# Redesigning a minibinder for a blue copper domain protein

The target was a blue (type 1) copper domain-containing protein from Myxococcota.

Target sequence: MRLPLALSVLLATTACGGDDGGGTAVDAPSSTVARVQCGGATIAGTVTAPGFAFTPMATTISVGQVVQFMMPATHNAISDEGLFTADFNATVCYRFDAARTYPFHCGPHGFTGTIVVQ

Starting minibinder: SDEEADALFQRYAAPGTLAGLAKGNFLILRELYRAGRDAEARAMLRGLRPEMRREILRKYGRRLR

In silico complex, binder last:
């Protein structure tokens, strides 16, 4: 009984395991926010932080448009919902595919911003 | 400079507590006011998460100006 089962377990595990863990473990960018290359993208809005606030504080775009985050050494941008990040000293681009507001903040300092997708 | 103001935050803020981060942010705001950068200090304060702004105003509001 156990010897035949060992062979069956070997065949089943690698392909079909990971319902919950696999789905959660493949916590890749959501289908509504995707990291994209800045160099090939048409940028609909740019977020900077030259002081201790995001500039602009709210960025309004259309569904499917791209926002560029240009972060200085002193600040990052962290999605409140874990959907995107822009690290210190980084320039990164994200495409937003759902009509909603996406809040974010600077991790150390706590000032806030939004991407408003319409 | 912004680097000097952030250096005060990095030196004196206690990460992991609202009160510790509020102290660091108060020092930034105070340095902006001391440098005559009042509009930037007000914009920072308006843009903070509500709990952070409330803590700063509660503990340090009389000292921000």
């Amino acid at each position: 009984m156990r010897l035949p089962l060992a062979l069956s377990v070997l065949l089943a595990t690698t392909a079909c395991g990971g319902d919950d863990g696999g789905g959660t473990a493949v916590d890749a960018p959501s289908s509504t926010v995707a990291r994209v290359q800045c160099g090939g993208a048409t940028i609909a809005g740019t977020v900077t932080a030259p002081g201790f606030a995001f500039t602009p504080m709210a960025t309004t775009i259309s569904v499917g448009q791209v926002v560029q985050f240009m972060m200085p050494a002193t600040h990052n941008a962290i999605s409140d919902e874990g959907l995107f990040t822009a690290d210190f000293n980084a320039t990164v681009c994200y495409r937003f595919d759902a009509a909603r507001t996406y809040p974010f903040h600077c991790g150390p300092h706590g000032f806030t911003g939004t991407i408003v997708v319409q | 400079s912004d680097e000097e103001a952030d250096a005060l935050f990095q030196r004196y803020a206690a990460p992991g507590t609202l009160a510790g981060l509020a102290k660091g942010n108060f020092l930034i705001l105070r340095e902006l006011y001391r440098a005559g950068r009042d509009a930037e200090a007000r914009a920072m304060l308006r843009g903070l998460r509500p709990e952070m702004r409330r803590e700063i105003l509660r503990k340090y509001g009389r000292r921000l100006r």

Every structure and every shift in binding described here was predicted by computation, not measured.

1. Applied to the starting binder, Ala35Ser was predicted to benefit binding. Neither side chain at this spot on helix 2 kept up any contact with the target. Elsewhere, the binder's Asn25 gained a hydrogen bond to the backbone of target Pro108, and its Arg49 gained one to target His105. The small polar serine may have helped indirectly, by adjusting how the binder sat. This design became the template.

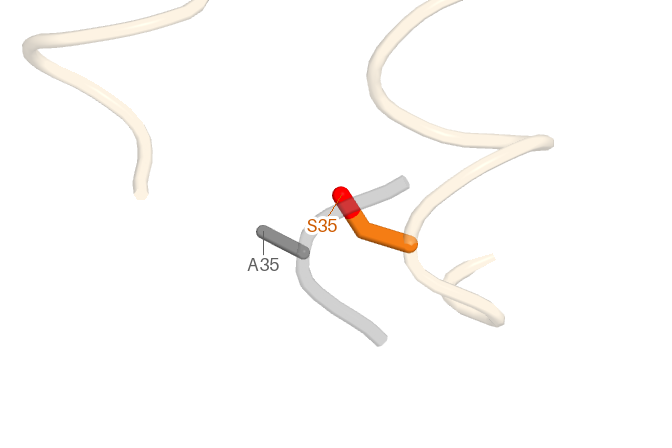
Ala35Ser, with no target residue near enough to draw; in the close-ups the old side chain is gray, the new one orange and target residues blue. Each close-up shows one of several predicted models, with close polar atoms joined by dashes; the text goes by what most predictions agree on, which may be fewer bonds.

2. Arg63Glu was expected to be far worse for binding than the template. Arg63, on helix 4, had no lasting contact with the target, yet with glutamate there the binder could not be placed reliably. Reversing the charge may have disturbed the binder's own electrostatics, but the contacts offered no explanation. Arginine stayed.

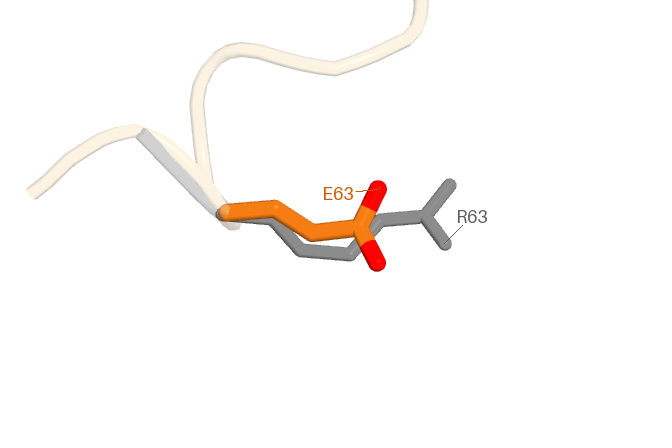
Arg63Glu, with no target residue within drawing range.

3. For Leu48Tyr, the prediction was sharply weakened binding. Leu48, in the loop after helix 3, had rested against the target's strand residues Gly110 and Phe111. The tyrosine version had no dependable bound position. A rigid ring with a polar tip plausibly fitted poorly where a compact, branched hydrocarbon had sat, and the change was dropped.

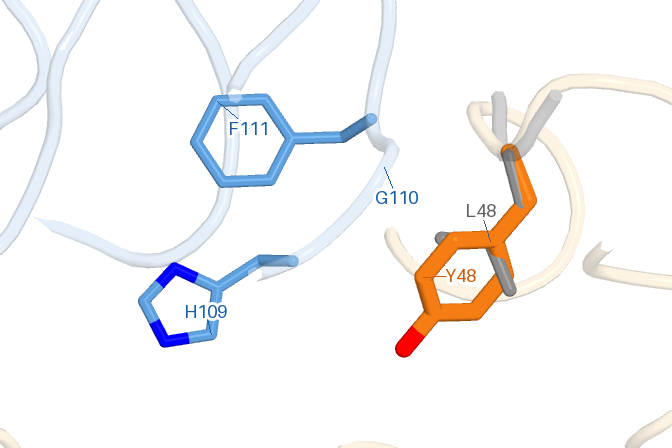
Leu48Tyr beside target His109, Gly110 and Phe111.

4. With Leu21Ile applied, the modelled hold on the target strengthened greatly. Leu21, on helix 2, had only grazed target Pro108, and isoleucine grazed both Pro108 and His109. More happened elsewhere: the binder's Asp2 gained a hydrogen bond to the backbone of target Gly51, and its Arg49 formed a salt bridge with target Asp80. Meanwhile, binder Asn25 lost its bond to Pro108 and its packing against His109, and binder Leu48 lost touch with Gly110. Isoleucine branches closer to the backbone than leucine, which may have nudged the binder into a better seat. This design, carrying Ser35 and Ile21, became the template.

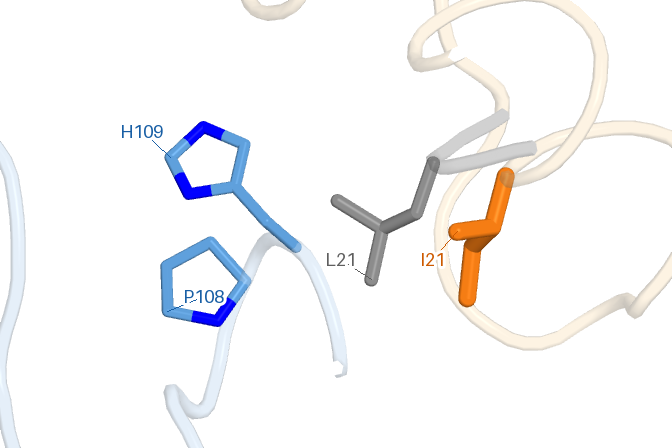
Leu21Ile near target Pro108 and His109.

5. Predicted affinity with Leu48Met was badly compromised. The template's leucine lay against target Phe111, whereas methionine left the binding mode uncertain. Methionine is hydrophobic and similar in size, but unbranched and more flexible. Taken with the tyrosine result, this suggested that the site depended on leucine's particular shape, so Leu48 remained.

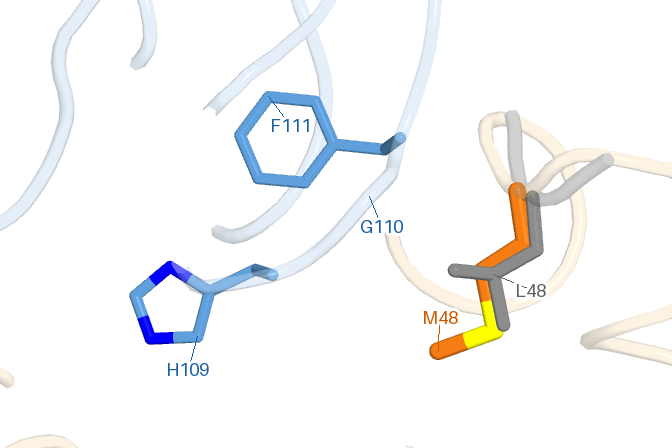
Leu48Met with target His109, Gly110 and Phe111.

6. In this binder, Arg46His was predicted to be very detrimental. Both residues, on helix 3, made only glancing contact with target Met57, so the contacts did not account for the drop. Histidine is shorter, mostly uncharged and less favorable in a helix, and any of these might have mattered. The template kept its arginine.

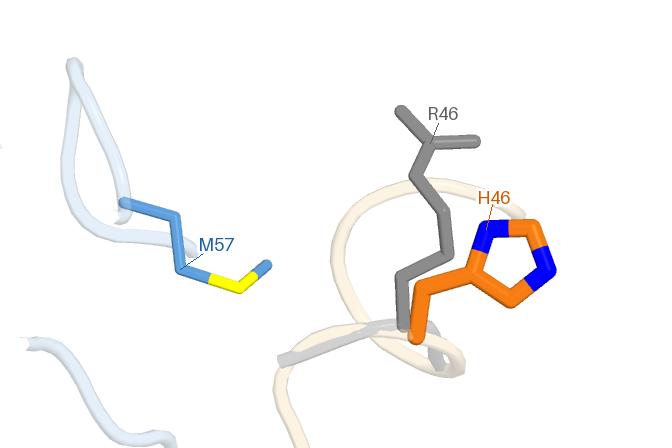
Arg46His near target Met57.

7. Relative to the template, Leu32Tyr was expected to bind much less well. Tyrosine still leaned on target Phe52 from helix 2, as leucine had, but the binder's Asp2 lost its own contact with that ring. Several binder side chains shared Phe52, and a larger one may have upset their fit around it. The change was not kept.

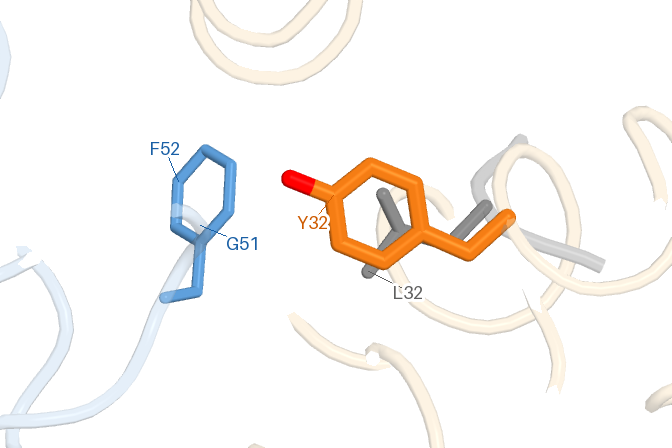
Leu32Tyr alongside target Gly51 and Phe52.

8. The computed verdict on Gly47Ile was much weaker binding. At the end of helix 3, Gly47 had used its backbone to hydrogen bond with target Thr112, including a direct link between the two main chains. With isoleucine, no convincing complex emerged. Glycine permits close approach and backbone angles that branched residues resist, and the pairing probably needed one or both. Gly47 was retained.

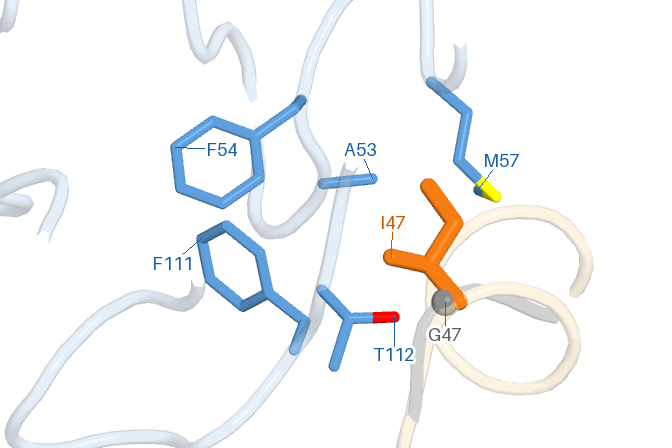
Gly47Ile overlaid on the template's pose, with target Ala53, Phe54, Met57, Phe111 and Thr112.

9. When Met44Leu was applied, the expected grip on the target weakened severely. Met44 had reached from helix 3 to target Phe52, and the leucine design settled into no trustworthy position. Leucine is also hydrophobic, but shorter and branched, so it may have been unable to follow methionine's path to the ring. The template was unchanged.

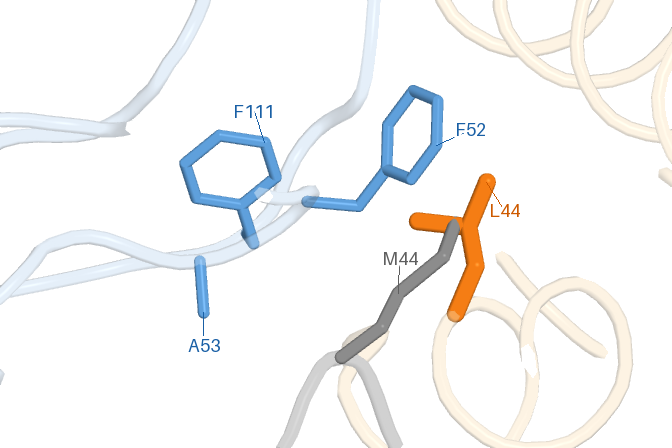
Met44Leu with target Phe52, Ala53 and Phe111.

10. Phe9Asp brought a large fall in predicted affinity. On helix 1, Phe9 had lain against Pro108 and His109 in a target loop, and with aspartate the binder's placement became doubtful. Proline and histidine rings both make good partners for an aromatic face. A short, charged side chain presumably could not replace that surface, and phenylalanine stayed.

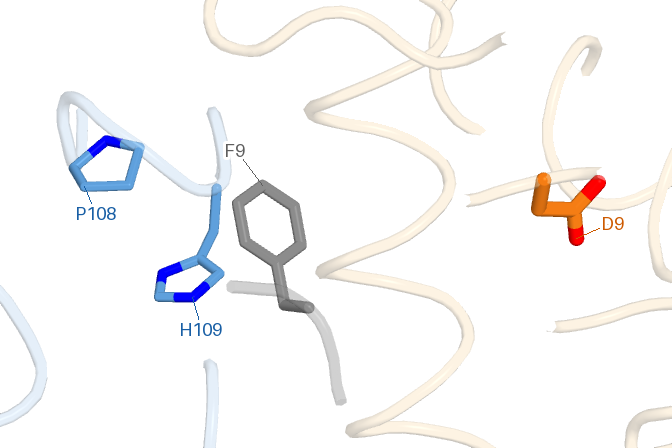
Phe9Asp superimposed on the template's pose, next to target Pro108 and His109.

11. Met44Gln was predicted to do serious harm to binding. Methionine's contact with target Phe52 gave way to a complex that could not be modelled with confidence. Glutamine has roughly the right length but ends in a polar amide, while leucine had offered greasiness without the length. The position seemed to need both, and methionine was kept.

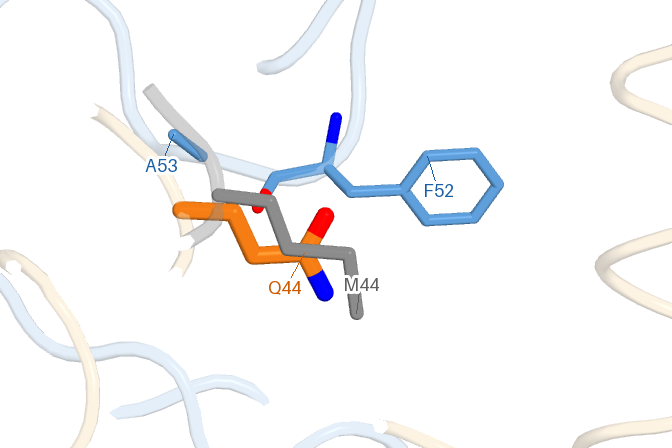
Met44Gln beside target Phe52 and Ala53.

12. Glu40Asp was predicted to bind better than the template. Glu40, on helix 3, had brushed target Gly51, while the shorter aspartate made no persistent contact. Drawing a negative charge back from the edge of the interface may have helped, though no new interaction appeared to explain the gain. Asp40 joined Ser35 and Ile21 in the new template.

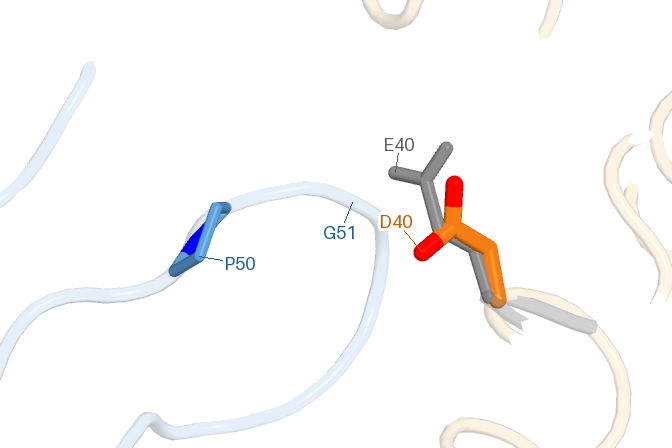
Glu40Asp near target Pro50 and Gly51.

13. For Phe9Ile, the forecast was greatly weakened binding. Phenylalanine had covered target Pro108 and His109, and isoleucine, like aspartate before it, yielded no reliable bound arrangement. Hydrophobicity alone therefore seemed insufficient, which pointed to the reach and flat face of the ring. The change was discarded.

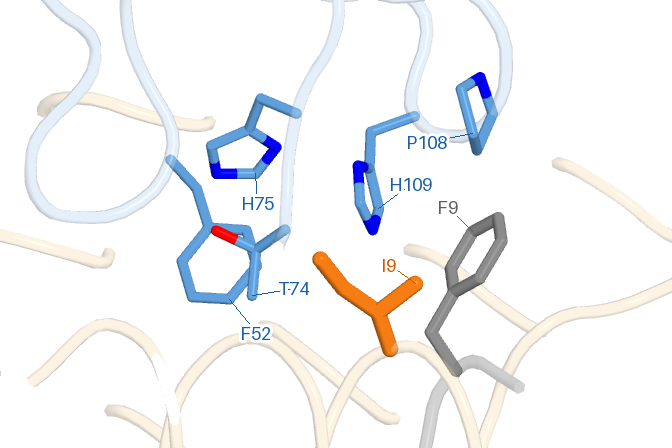
Phe9Ile placed on the template's pose, among target Phe52, Thr74, His75, Pro108 and His109.

14. With Ala5Trp in place, binding was expected to weaken drastically. Ala5, on helix 1, had set its methyl group against target Phe52, and the tryptophan design could not be positioned with any certainty. Where even alanine reached the target, there was probably no room for a double ring. Alanine remained.

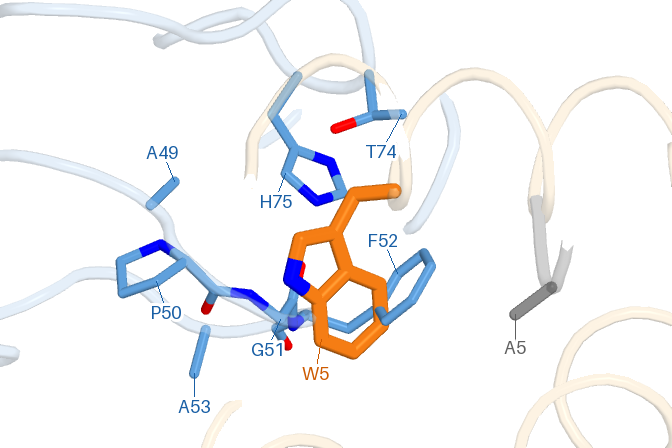
Ala5Trp overlaid on the template's pose, with the target stretch from Ala49 to Ala53, plus Thr74 and His75.

15. Computed affinity with Leu32Gln was heavily compromised. Leucine had sat firmly against target Phe52, but glutamine only skimmed it, and a polar amide was probably a poor neighbor for that ring. Together with the tyrosine result, this suggested a need for a medium-sized, fully nonpolar side chain. Leu32 stayed.

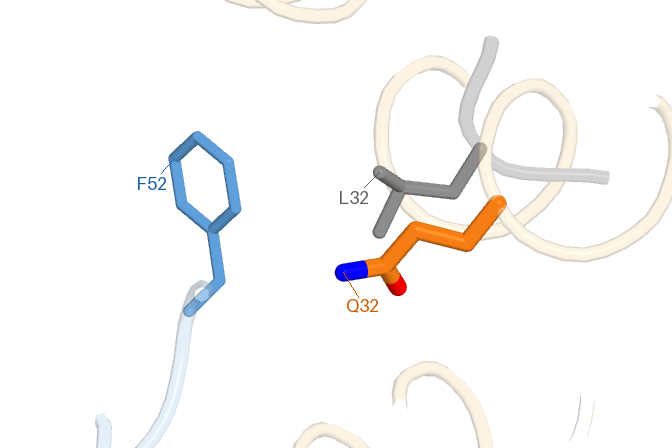
Leu32Gln next to target Phe52.

16. Applied to the template, Asp6Pro was predicted to be highly damaging to binding. From helix 1, Asp6 had touched target Phe52 and Thr74 and hydrogen bonded to target His109. The proline design had no well-defined place on the target. Proline's side chain cannot make that bond and tends to disrupt helices, so either effect could have been responsible. Aspartate was retained.

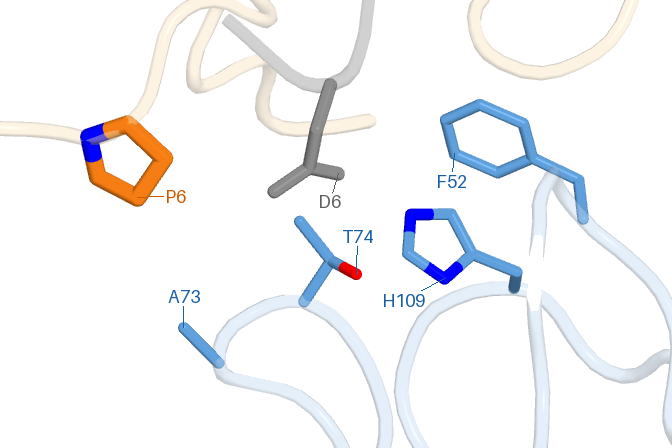
Asp6Pro superimposed on the template's pose, with target Phe52, Ala73, Thr74 and His109.

17. Compared with the template, Asp2Asn was expected to be much poorer at binding. Near the start of helix 1, Asp2 had hydrogen bonded to the backbone of target Gly51 and nestled against Gly51 and Phe52. Asparagine kept the Phe52 contact but bonded to the backbone of target Pro50 instead. The two side chains are nearly the same shape, so the lost charge or the relocated bond was the probable cause. Asp2 was kept.

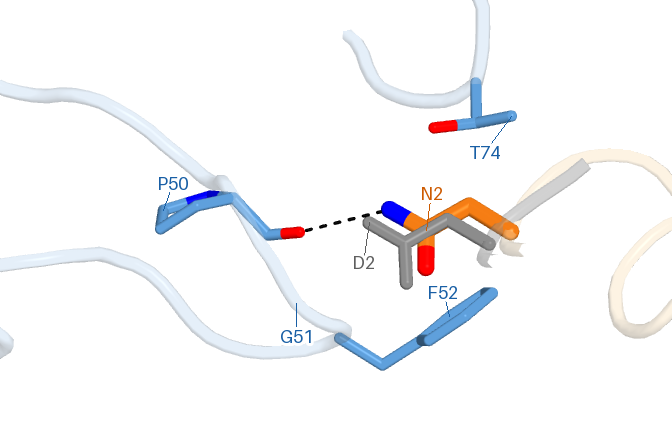
Asp2Asn with target Pro50, Gly51, Phe52 and Thr74.

The best design overall was design 12, which combined Leu21Ile, Ala35Ser and Glu40Asp. It was predicted to bind far better than the starting binder, with a confidently modelled interface.

Final sequence: SDEEADALFQRYAAPGTLAGIAKGNFLILRELYRSGRDADARAMLRGLRPEMRREILRKYGRRLR

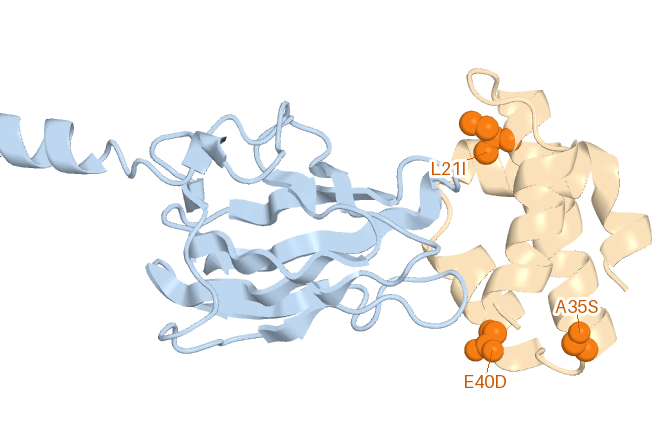
The final complex, with the target pale blue, the binder pale orange and the side chains that differ from the start as orange spheres.

For this target, the predictions favored a close-fitting shell around its Phe52. The binder supplied a small Ala5, medium aliphatic side chains at Ile28 (never varied) and Leu32, and a long, nonpolar Met44. Two short acidic residues completed the shell: Asp2, bonded to the backbone of target Gly51, and Asp6, bonded to target His109.

At the target's Pro108 and His109 loop, the models favored an aromatic ring at binder position 9. Along the adjoining strand, they favored glycine at 47 for backbone pairing with target Thr112, and leucine at 48 against target Phe111. Binder Asn25 bonded to the backbone of target His109, and binder Arg49 paired with target Asp80, though neither was varied.

The predictions argued against added bulk at binder positions 5 and 32, polar amides at 32 and 44, proline at 6, a large side chain at 47, and removing the arginines at 46 and 63. Even conservative swaps at 2, 44 and 48 were costly. The predicted gains all came from subtle changes at or beyond the rim of the interface, with isoleucine at 21, serine at 35 and aspartate at 40, while the central side chains stayed as they were.